# Design review: a nanobody against a CULT domain-containing protein

The target is a CULT domain-containing protein from Gnathostomata, possibly a single domain of it: MWLVLVPLLLLPVSRLSGQNASQDSPDELLLCRSCGLEVAASRDLRFVASALALAQRNDTVIGERRVPVQLFQNPQGLRFQVLTFKRAAVHRHWPAEEQFSWFPGHSWAVATCPRCHSHLGWSFQPNVWPRHVTDEEFEESEETFVALIIDRLLQENFAATLLLVPKSYRS

The starting binder is a 113-residue nanobody (VHH): QVQLQESGGGLVQPGGSLRLSCAASGTISMFNFMGWYRQAPGKERELVASIVSGGSTRYAESVEGRFTISRDNVKNTLYLQMNSLKPEDTAMYYCRDLQTESWGQGTQVTVSS

Co-folded model of the target and the binder:
């Protein structure tokens, strides 16, 4: 269980990124766990806080950045640990839906890997938008973001240090 | 965990039609993302069609225009209507809950004269 006892961000971001602000940290590529396609990068991480998160975990490091991970539960009781990004290379399944959104003021659409179709998370757009938009409209806005399920991603550095690249056979 | 049971497969002549069904346990929610996959002998399992709870669908290019995915939220059942079947459609067809990554056991479809 993610700790509901998250008293404080234990380490200031400035201390962890000693040379520069976190925006200047080296990029880390994030790959689809099932097929290895690049779907996101650490430079595009953007924390979007939600009061609906069941818990937040602050000990995850991607690239040289310590990033918060939020735990959510859907109406079926399934739990997902997510990171939020200002952009990701995913296929978005419009129309967007407002019901049961984890981020108040935003509607969600399922996001999948463009190559292997694995479910990677959800895209989020403002409720006031039309339920269908183009990829260009979505990607050009500063009000949109993508939540990706951390367990369905691999960091490129971690994948590169393994002798074997998984052929998606581990449960 | 979602439990999935496929039915409706069988032997059919080229040009024929079949309707596959997949009974899913549990309550359908707004986050349900379901799909049909198939695996022909000697080939990798491939996505055939998917549907999200909001109604958006996606199809493999090889079946677009011939196959239709749908769901009945009252019966908690996923369907694949397959028309204009070709020998190349011969495969084991699997239902999948893409959110849980759960698979059904599969139902065989064989298209031959």
């Amino acid at each position: 269980m993610w700790l509901v006892l998250v008293p404080l961000l234990l380490l200031p971001v400035s201390r962890l990124s000693g040379q520069n602000a976190s925006q200047d940290s080296p990029d880390e590529l994030l790959l689809c766990r099932s097929c290895g396609l690049e779907v996101a990068a650490s430079r595009d991480l953007r924390f979007v806080a939600s009061a609906l998160a069941l818990a937040q975990r602050n000990d995850t490091v991607i690239g040289e950045r310590r990033v918060p991970v939020q735990l959510f539960q859907n109406p079926q009781g399934l739990r997902f640990q997510v990171l939020t990004f200002k952009r990701a290379a995913v296929h978005r399944h419009w129309p967007a839906e407002e019901q049961f959104s984890w981020f108040p003021g935003h509607s969600w659409a399922v996001a999948t890997c463009p190559r292997c179709h694995s479910h990677l998370g959800w895209s989020f757009q403002p409720n006031v938008w039309p339920r269908h938009v183009t990829d260009e409209e979505f990607e050009e806005s500063e009000e949109t973001f993508v939540a990706l399920i951390i367990d369905r991603l691999l960091q490129e550095n971690f994948a590169a240090t393994l002798l074997l690249v998984p052929k998606s056979y581990r449960s | 965990q979602v439990q999935l049971q496929e039915s409706g497969g069988g032997l059919v002549q080229p040009g024929g039609s079949l309707r596959l069904s997949c009974a899913a346990s549990g309550t359908i929610s707004m986050f349900n993302f379901m799909g049909w996959y198939r695996q022909a002998p000697g080939k990798e399992r491939e996505l055939v069609a998917s549907i999200v709870s909001g109604g958006s669908t996606r199809y493999a290019e090889s079946v677009e225009g011939r196959f239709t995915i749908s769901r009945d939220n009252v019966k908690n059942t996923l369907y694949l209507q397959m028309n204009s079947l070709k020998p190349e459609d011969t495969a084991m067809y699997y239902c999948r809950d893409l959110q849980t990554e759960s698979w059904g056991q599969g139902t065989q479809v064989t298209v031959s004269s």

Numbering runs sequentially along each chain and follows no antibody scheme. All structures here are modeled, and every effect on binding is an estimate that no experiment has checked.

The site combines strands and loops. At the start, the binder's CDR1 meets target Asn74, Pro75, Gln76, Phe100 and Trp108, and reaches across to Val110, Thr112 and His119. CDR2 sits by target His93, Trp94, Val110 and His117, with framework Leu47 also against His117. CDR3 contacts target Leu78, His119 and Arg152. Each round builds on the best design so far and is compared with it.

## The edges of the site and the aromatic patch

The predicted outcome of S56Y for engagement of the target is a loss. Binder Ser56, in CDR2, hydrogen-bonds to the backbone of target Trp94, whereas the tyrosine variant cannot be placed reliably on the target. A large ring may fit poorly so close to the target's main chain. Serine stays.

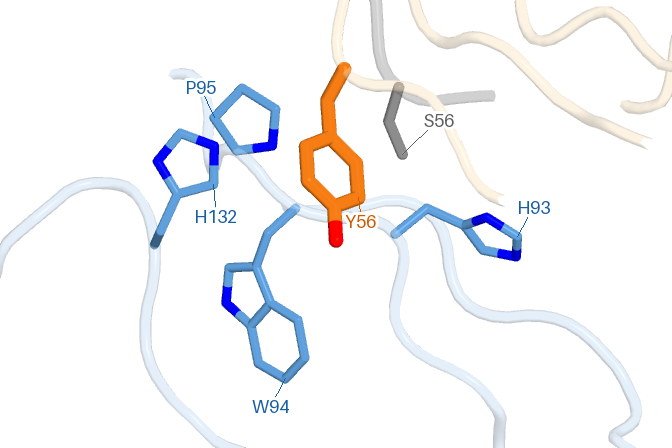
S56Y near target His93, Trp94 and Pro95, with the old side chain in gray, the new one in orange and target residues in blue. Here and below, any dashes link polar atoms that lie close in one sampled model; a bond that most other predictions lack is treated as absent in the text.

Swapped into the best design so far, F31R/R58I impairs predicted binding. In CDR1, Phe31 rests against target Asn74, Pro75, Phe100 and Trp108; in CDR2, Arg58 lies along target His117 and hydrogen-bonds to it. The variant has no dependable binding mode. Putting a charge into a largely nonpolar patch and removing a hydrogen-bonding side chain are both plausible costs, but the round cannot separate them. Neither change is kept.

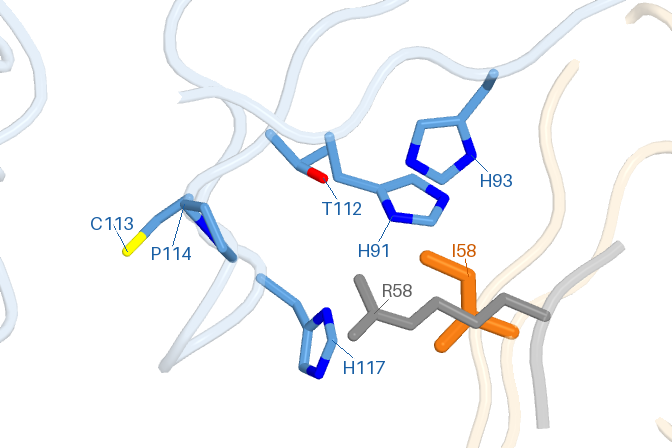
R58I among target His93, Thr112, Pro114 and His117.

Modeled binding after T100L is worse than that of the best design so far. The binder's Thr100, in CDR3, touches target Leu78. Leucine might seem a natural partner for another leucine, yet the model no longer settles on a complex. The contacts do not explain why, and threonine remains.

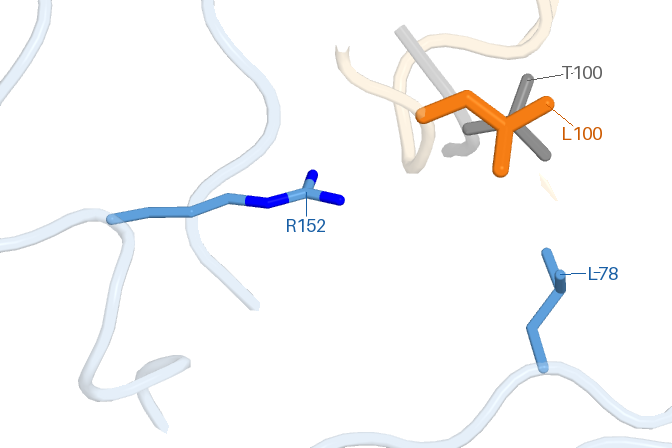
T100L beside target Leu78 and Arg152.

For the F31L variant, we'd expect weaker binding. Leucine keeps binder position 31 hydrophobic but replaces the flat ring that lies against target Pro75, Phe100 and Trp108, and the nanobody's placement becomes uncertain. Hydrophobicity alone is apparently not enough here, so the change is dropped.

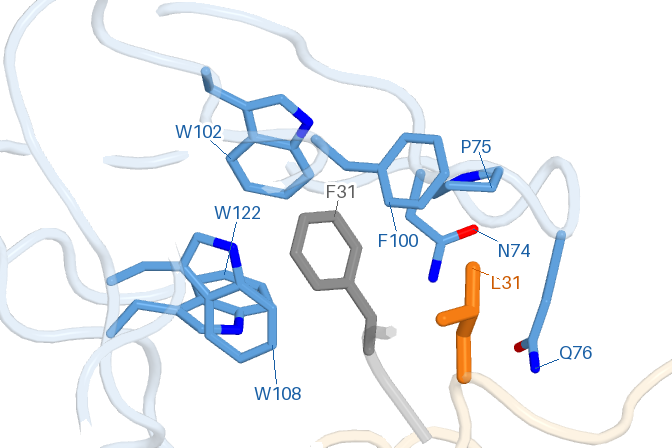
F31L with target Asn74, Pro75, Phe100 and Trp108.

If F31Y/S50A is tested, it is predicted to come out behind the best design so far. Tyrosine adds a hydroxyl to the binder's ring in the aromatic patch, while alanine removes one from CDR2 Ser50, which has no consistent target contact at this stage. No convincing complex emerges. Either change could be responsible, and both are set aside.

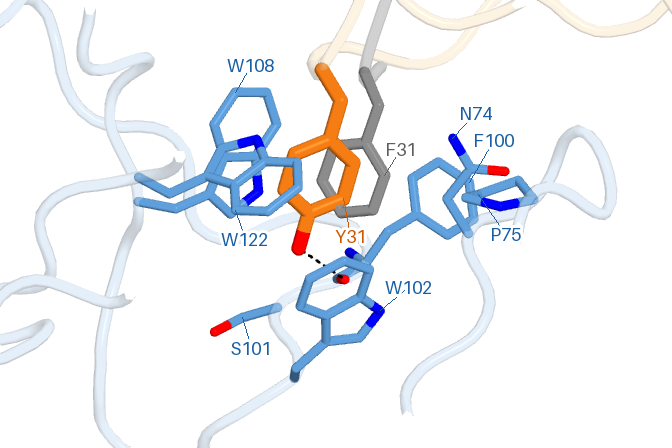
F31Y with target Pro75, Phe100, Trp102, Trp108 and Trp122.

The computed outcome of F31M/E101Q is a loss. Methionine puts a flexible chain in place of the binder's Phe31 ring, and glutamine neutralizes CDR3 Glu101, which lies against target Arg152. The binding mode is again unresolved. A poorer fit in the patch or the loss of charge attraction could account for it, and the starting design stands.

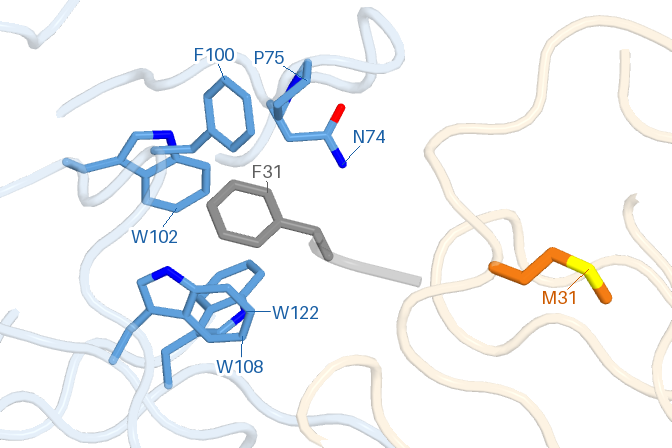
F31M, with the variant laid onto the earlier design's pose, near target Pro75, Phe100 and Trp108.

## The His93–Glu97 loop and the Gln76 rim

Introduced into the best design so far, G54N greatly boosts predicted binding. Gly54 in CDR2 only grazes target Pro95 and Glu97. Asparagine rests against both and hydrogen-bonds to the backbone at target His93 and Pro95. Its short amide seems well suited to polar main-chain groups that glycine, with no side chain, leaves unused. Elsewhere, binder Phe33 gains contact with target His93, while binder Gln99 loses contact with target His119. Asn54 is carried forward.

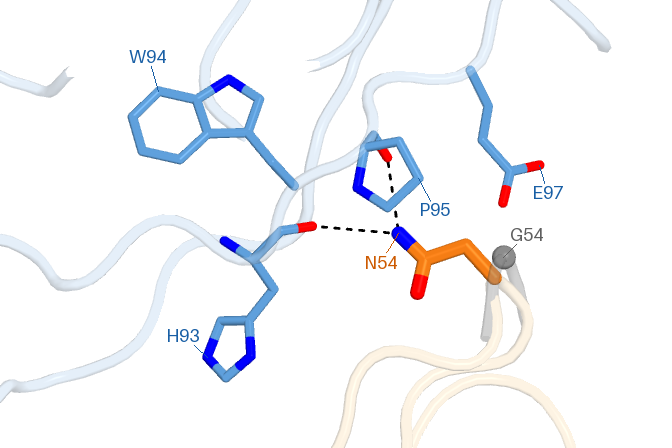
G54N against target His93, Trp94, Pro95 and Glu97.

Predicted binding after S29N is about on par with that of the best design so far, which now carries Asn54. CDR1 Ser29 sits against target Gln76, and asparagine merely brushes it. That this costs so little suggests a peripheral contact. With nothing gained, serine is retained.

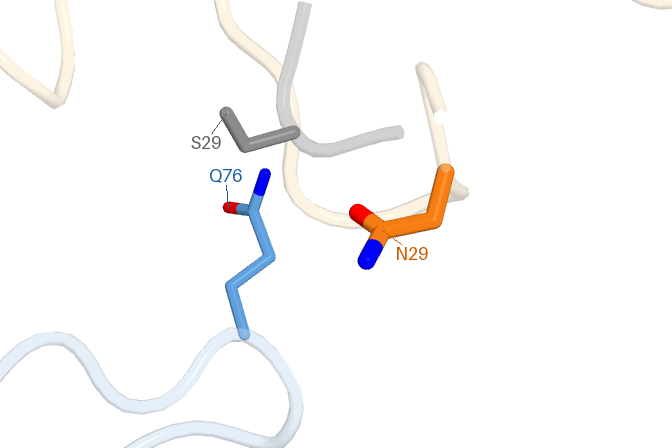
S29N beside target Gln76, with the old binder laid onto the new pose.

For the N54A variant, we'd expect much weaker binding. Alanine still touches target Glu97, but it gives up the contact with Pro95 and the hydrogen bonds to the backbone of His93 and Pro95. Together with the glycine comparison, this suggests that binder position 54 needs the reach and polarity of the amide, which a methyl group cannot supply. Asn54 stays.

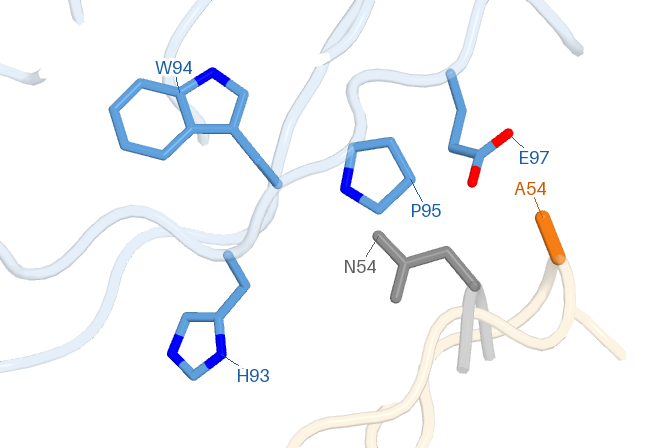
N54A against target His93, Trp94, Pro95 and Glu97.

## The aromatic patch and His117

If F31V/L98F is tested, it is predicted to come out ahead of the best design so far. In the Asn54 design, binder Phe31 no longer holds a consistent target contact, whereas valine nestles against target Phe100 and Trp108. In CDR3, Leu98 only skims target His117, His119 and Arg152; phenylalanine lies against His117, and its backbone hydrogen-bonds to Arg152. Binder Phe33 loses contact with target His93, and binder Gln99 with target Phe80.

A compact branched side chain may suit the patch in this setting, and a ring offers histidine a broad surface, but neither change is tested alone. The earlier substitutions at position 31 were made without Asn54, so they are not a direct comparison with valine. Both changes are carried forward.

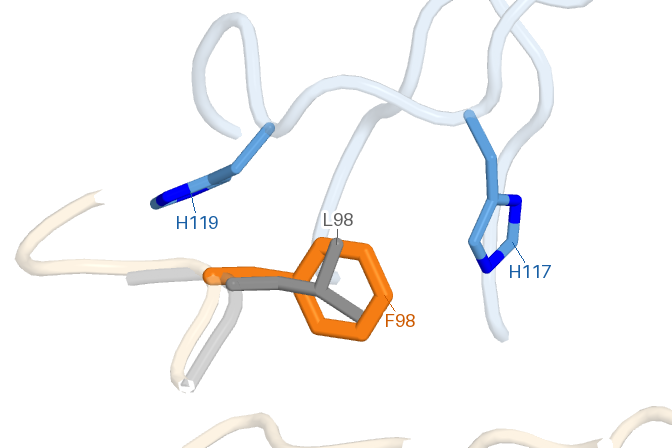
L98F beside target His117 and His119.

## CDR2 and the flank of CDR1

The modeled outcome of S56P is a large loss. Proline touches target His93, Trp94 and Pro95, but the hydrogen bond from binder Ser56 to the Trp94 backbone disappears. Nearby, binder Asn54 loses its hydrogen bonds to the target backbone and its contact with Pro95. Proline restricts the main chain and cannot donate a hydrogen bond, so it probably pulls this CDR2 turn out of register. The added surface contact does not compensate, and the change is rejected.

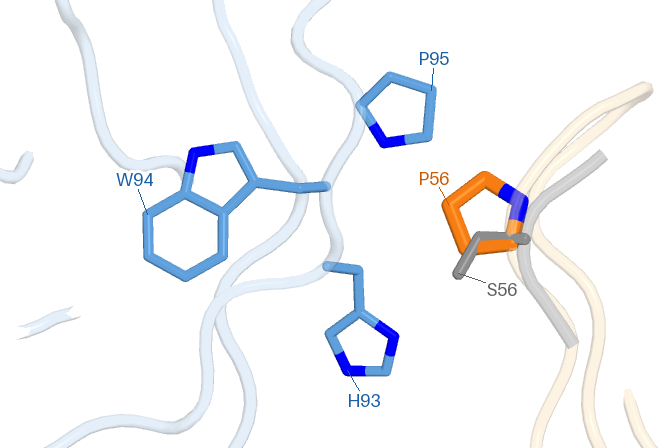
S56P against target His93, Trp94 and Pro95.

Swapped into the best design so far, S29N/V52E severely impairs predicted binding. Binder Ser29 contacts target Gln76, and CDR2 Val52 fits against target His93 and Val110; the variant yields no trustworthy complex. Since S29N alone was roughly neutral in an earlier design, V52E is the likelier cause, perhaps because it forces a carboxylate into a close nonpolar contact. Neither change is kept.

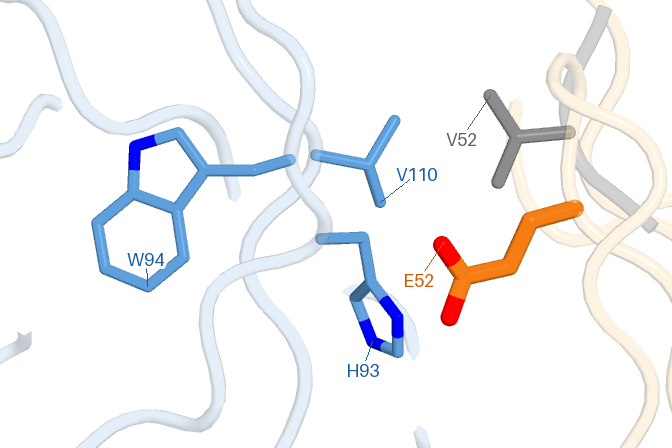
V52E near target His93, Trp94 and Val110.

Computed binding after I28W is worse than that of the best design so far. CDR1 Ile28 makes only glancing contact with target Gln76, and the much larger tryptophan does no more. The extra bulk adds no interface, though the contacts do not explain the decline. Isoleucine remains.

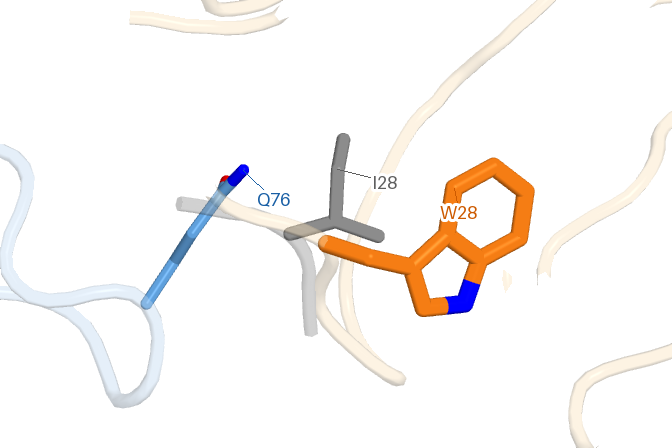
I28W near target Gln76.

For the N32R variant, we'd expect far weaker binding. CDR1 Asn32, which hydrogen-bonds to target Gln76 in the starting design, only grazes it by this stage. Even so, arginine leaves the nanobody without a well-defined position. The long, charged side chain may crowd the interface or disturb CDR1, but so faint a contact cannot settle the question. Asn32 stays.

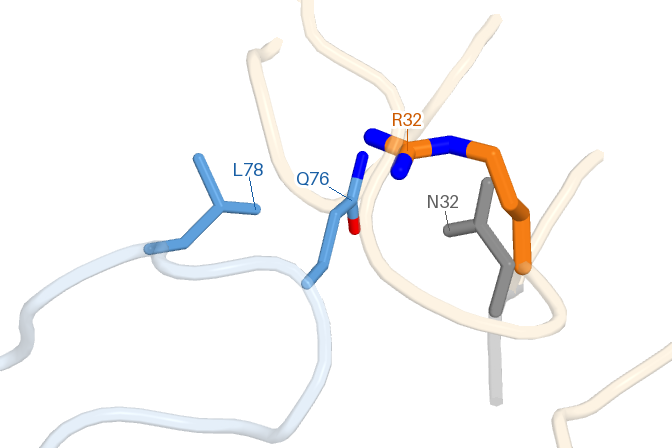
N32R, with the variant laid onto the earlier design's pose, near target Gln76 and Leu78.

## The central strands and neighboring loops

If F33I/S50V is tested, it is predicted to come out far behind the best design so far. CDR1 Phe33 spans target Val110, Thr112, His117 and His119, and binder Ser50 now hydrogen-bonds to His117. The variant lacks both the broad ring and the hydroxyl, and has no reliable binding mode. Both losses bear on His117, and their shares cannot be separated. The pair is discarded.

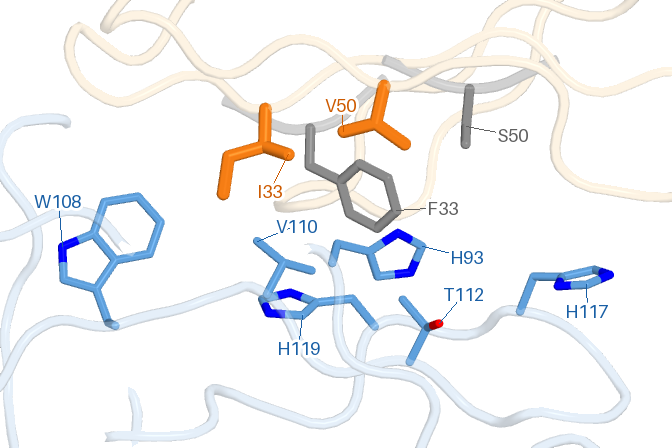
F33I/S50V near target Val110, Thr112, His117 and His119.

The predicted outcome of S29L/S56N is a loss. Leucine at binder position 29 gives up the contact with target Gln76. Asparagine at 56 preserves the hydrogen bond to the target's Trp94 backbone, but binder Asn54 loses contact with target Pro95, and binder Arg58 no longer lies along target His117. The larger side chain may nudge its CDR2 neighbors aside, although S29L could also contribute. Both serines stay.

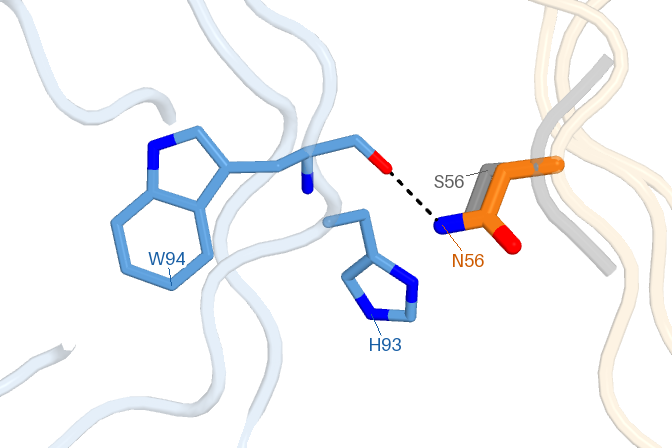
S56N beside target His93 and Trp94.

Placed in the best design so far, M30P boosts predicted binding. CDR1 Met30 touches target Phe100 in the starting design but has no persistent contact by this round. Proline restores contact with that ring. It offers a compact nonpolar face and may also steady the loop next to binder Val31. The change is kept.

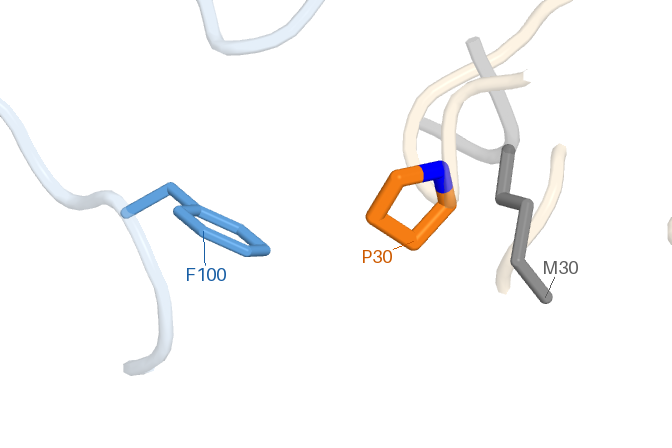
M30P against target Phe100.

## What the target wants

The best design overall carries M30P/F31V/G54N/L98F. It has a confidently modeled interface and is predicted to bind far better than the start: QVQLQESGGGLVQPGGSLRLSCAASGTISPVNFMGWYRQAPGKERELVASIVSNGSTRYAESVEGRFTISRDNVKNTLYLQMNSLKPEDTAMYYCRDFQTESWGQGTQVTVSS

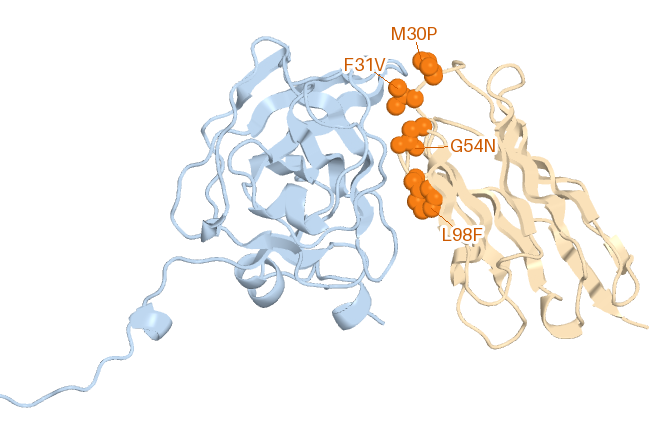
The whole final complex, with the target in pale blue, the binder in pale orange and side chains that differ from the start as orange spheres.

The predictions most clearly favor a short amide at binder position 54, where asparagine hydrogen-bonds to the backbone of target His93 and Pro95. Around it, they favor a small serine at 56, even though its own hydrogen bond does not persist in the final model, and a nonpolar valine at 52 against target His93 and Val110.

At target Phe100 and Trp108, the favored design uses compact nonpolar residues, binder Pro30 and Val31. Around target His117, it combines the rings of binder Phe33 and Phe98, contact from Leu47, and hydrogen bonds from Ser50 and Arg58. In CDR3, binder Gln99 hydrogen-bonds to target Asn74 and Thr100 touches target Leu78, while target Arg152 engages the backbone of binder residues 98 and 99 and forms a salt bridge with binder Glu101. Many of these positions were changed only in pairs or not at all, so their individual weight is uncertain.

The predictions argue against glycine or alanine at binder position 54, tyrosine or proline at 56, tryptophan at 28, arginine at 32, leucine at 100 and, probably, a negative charge at 52. Overall, they favor side chains sized to their place and a CDR2 that stays aligned with the target's backbone.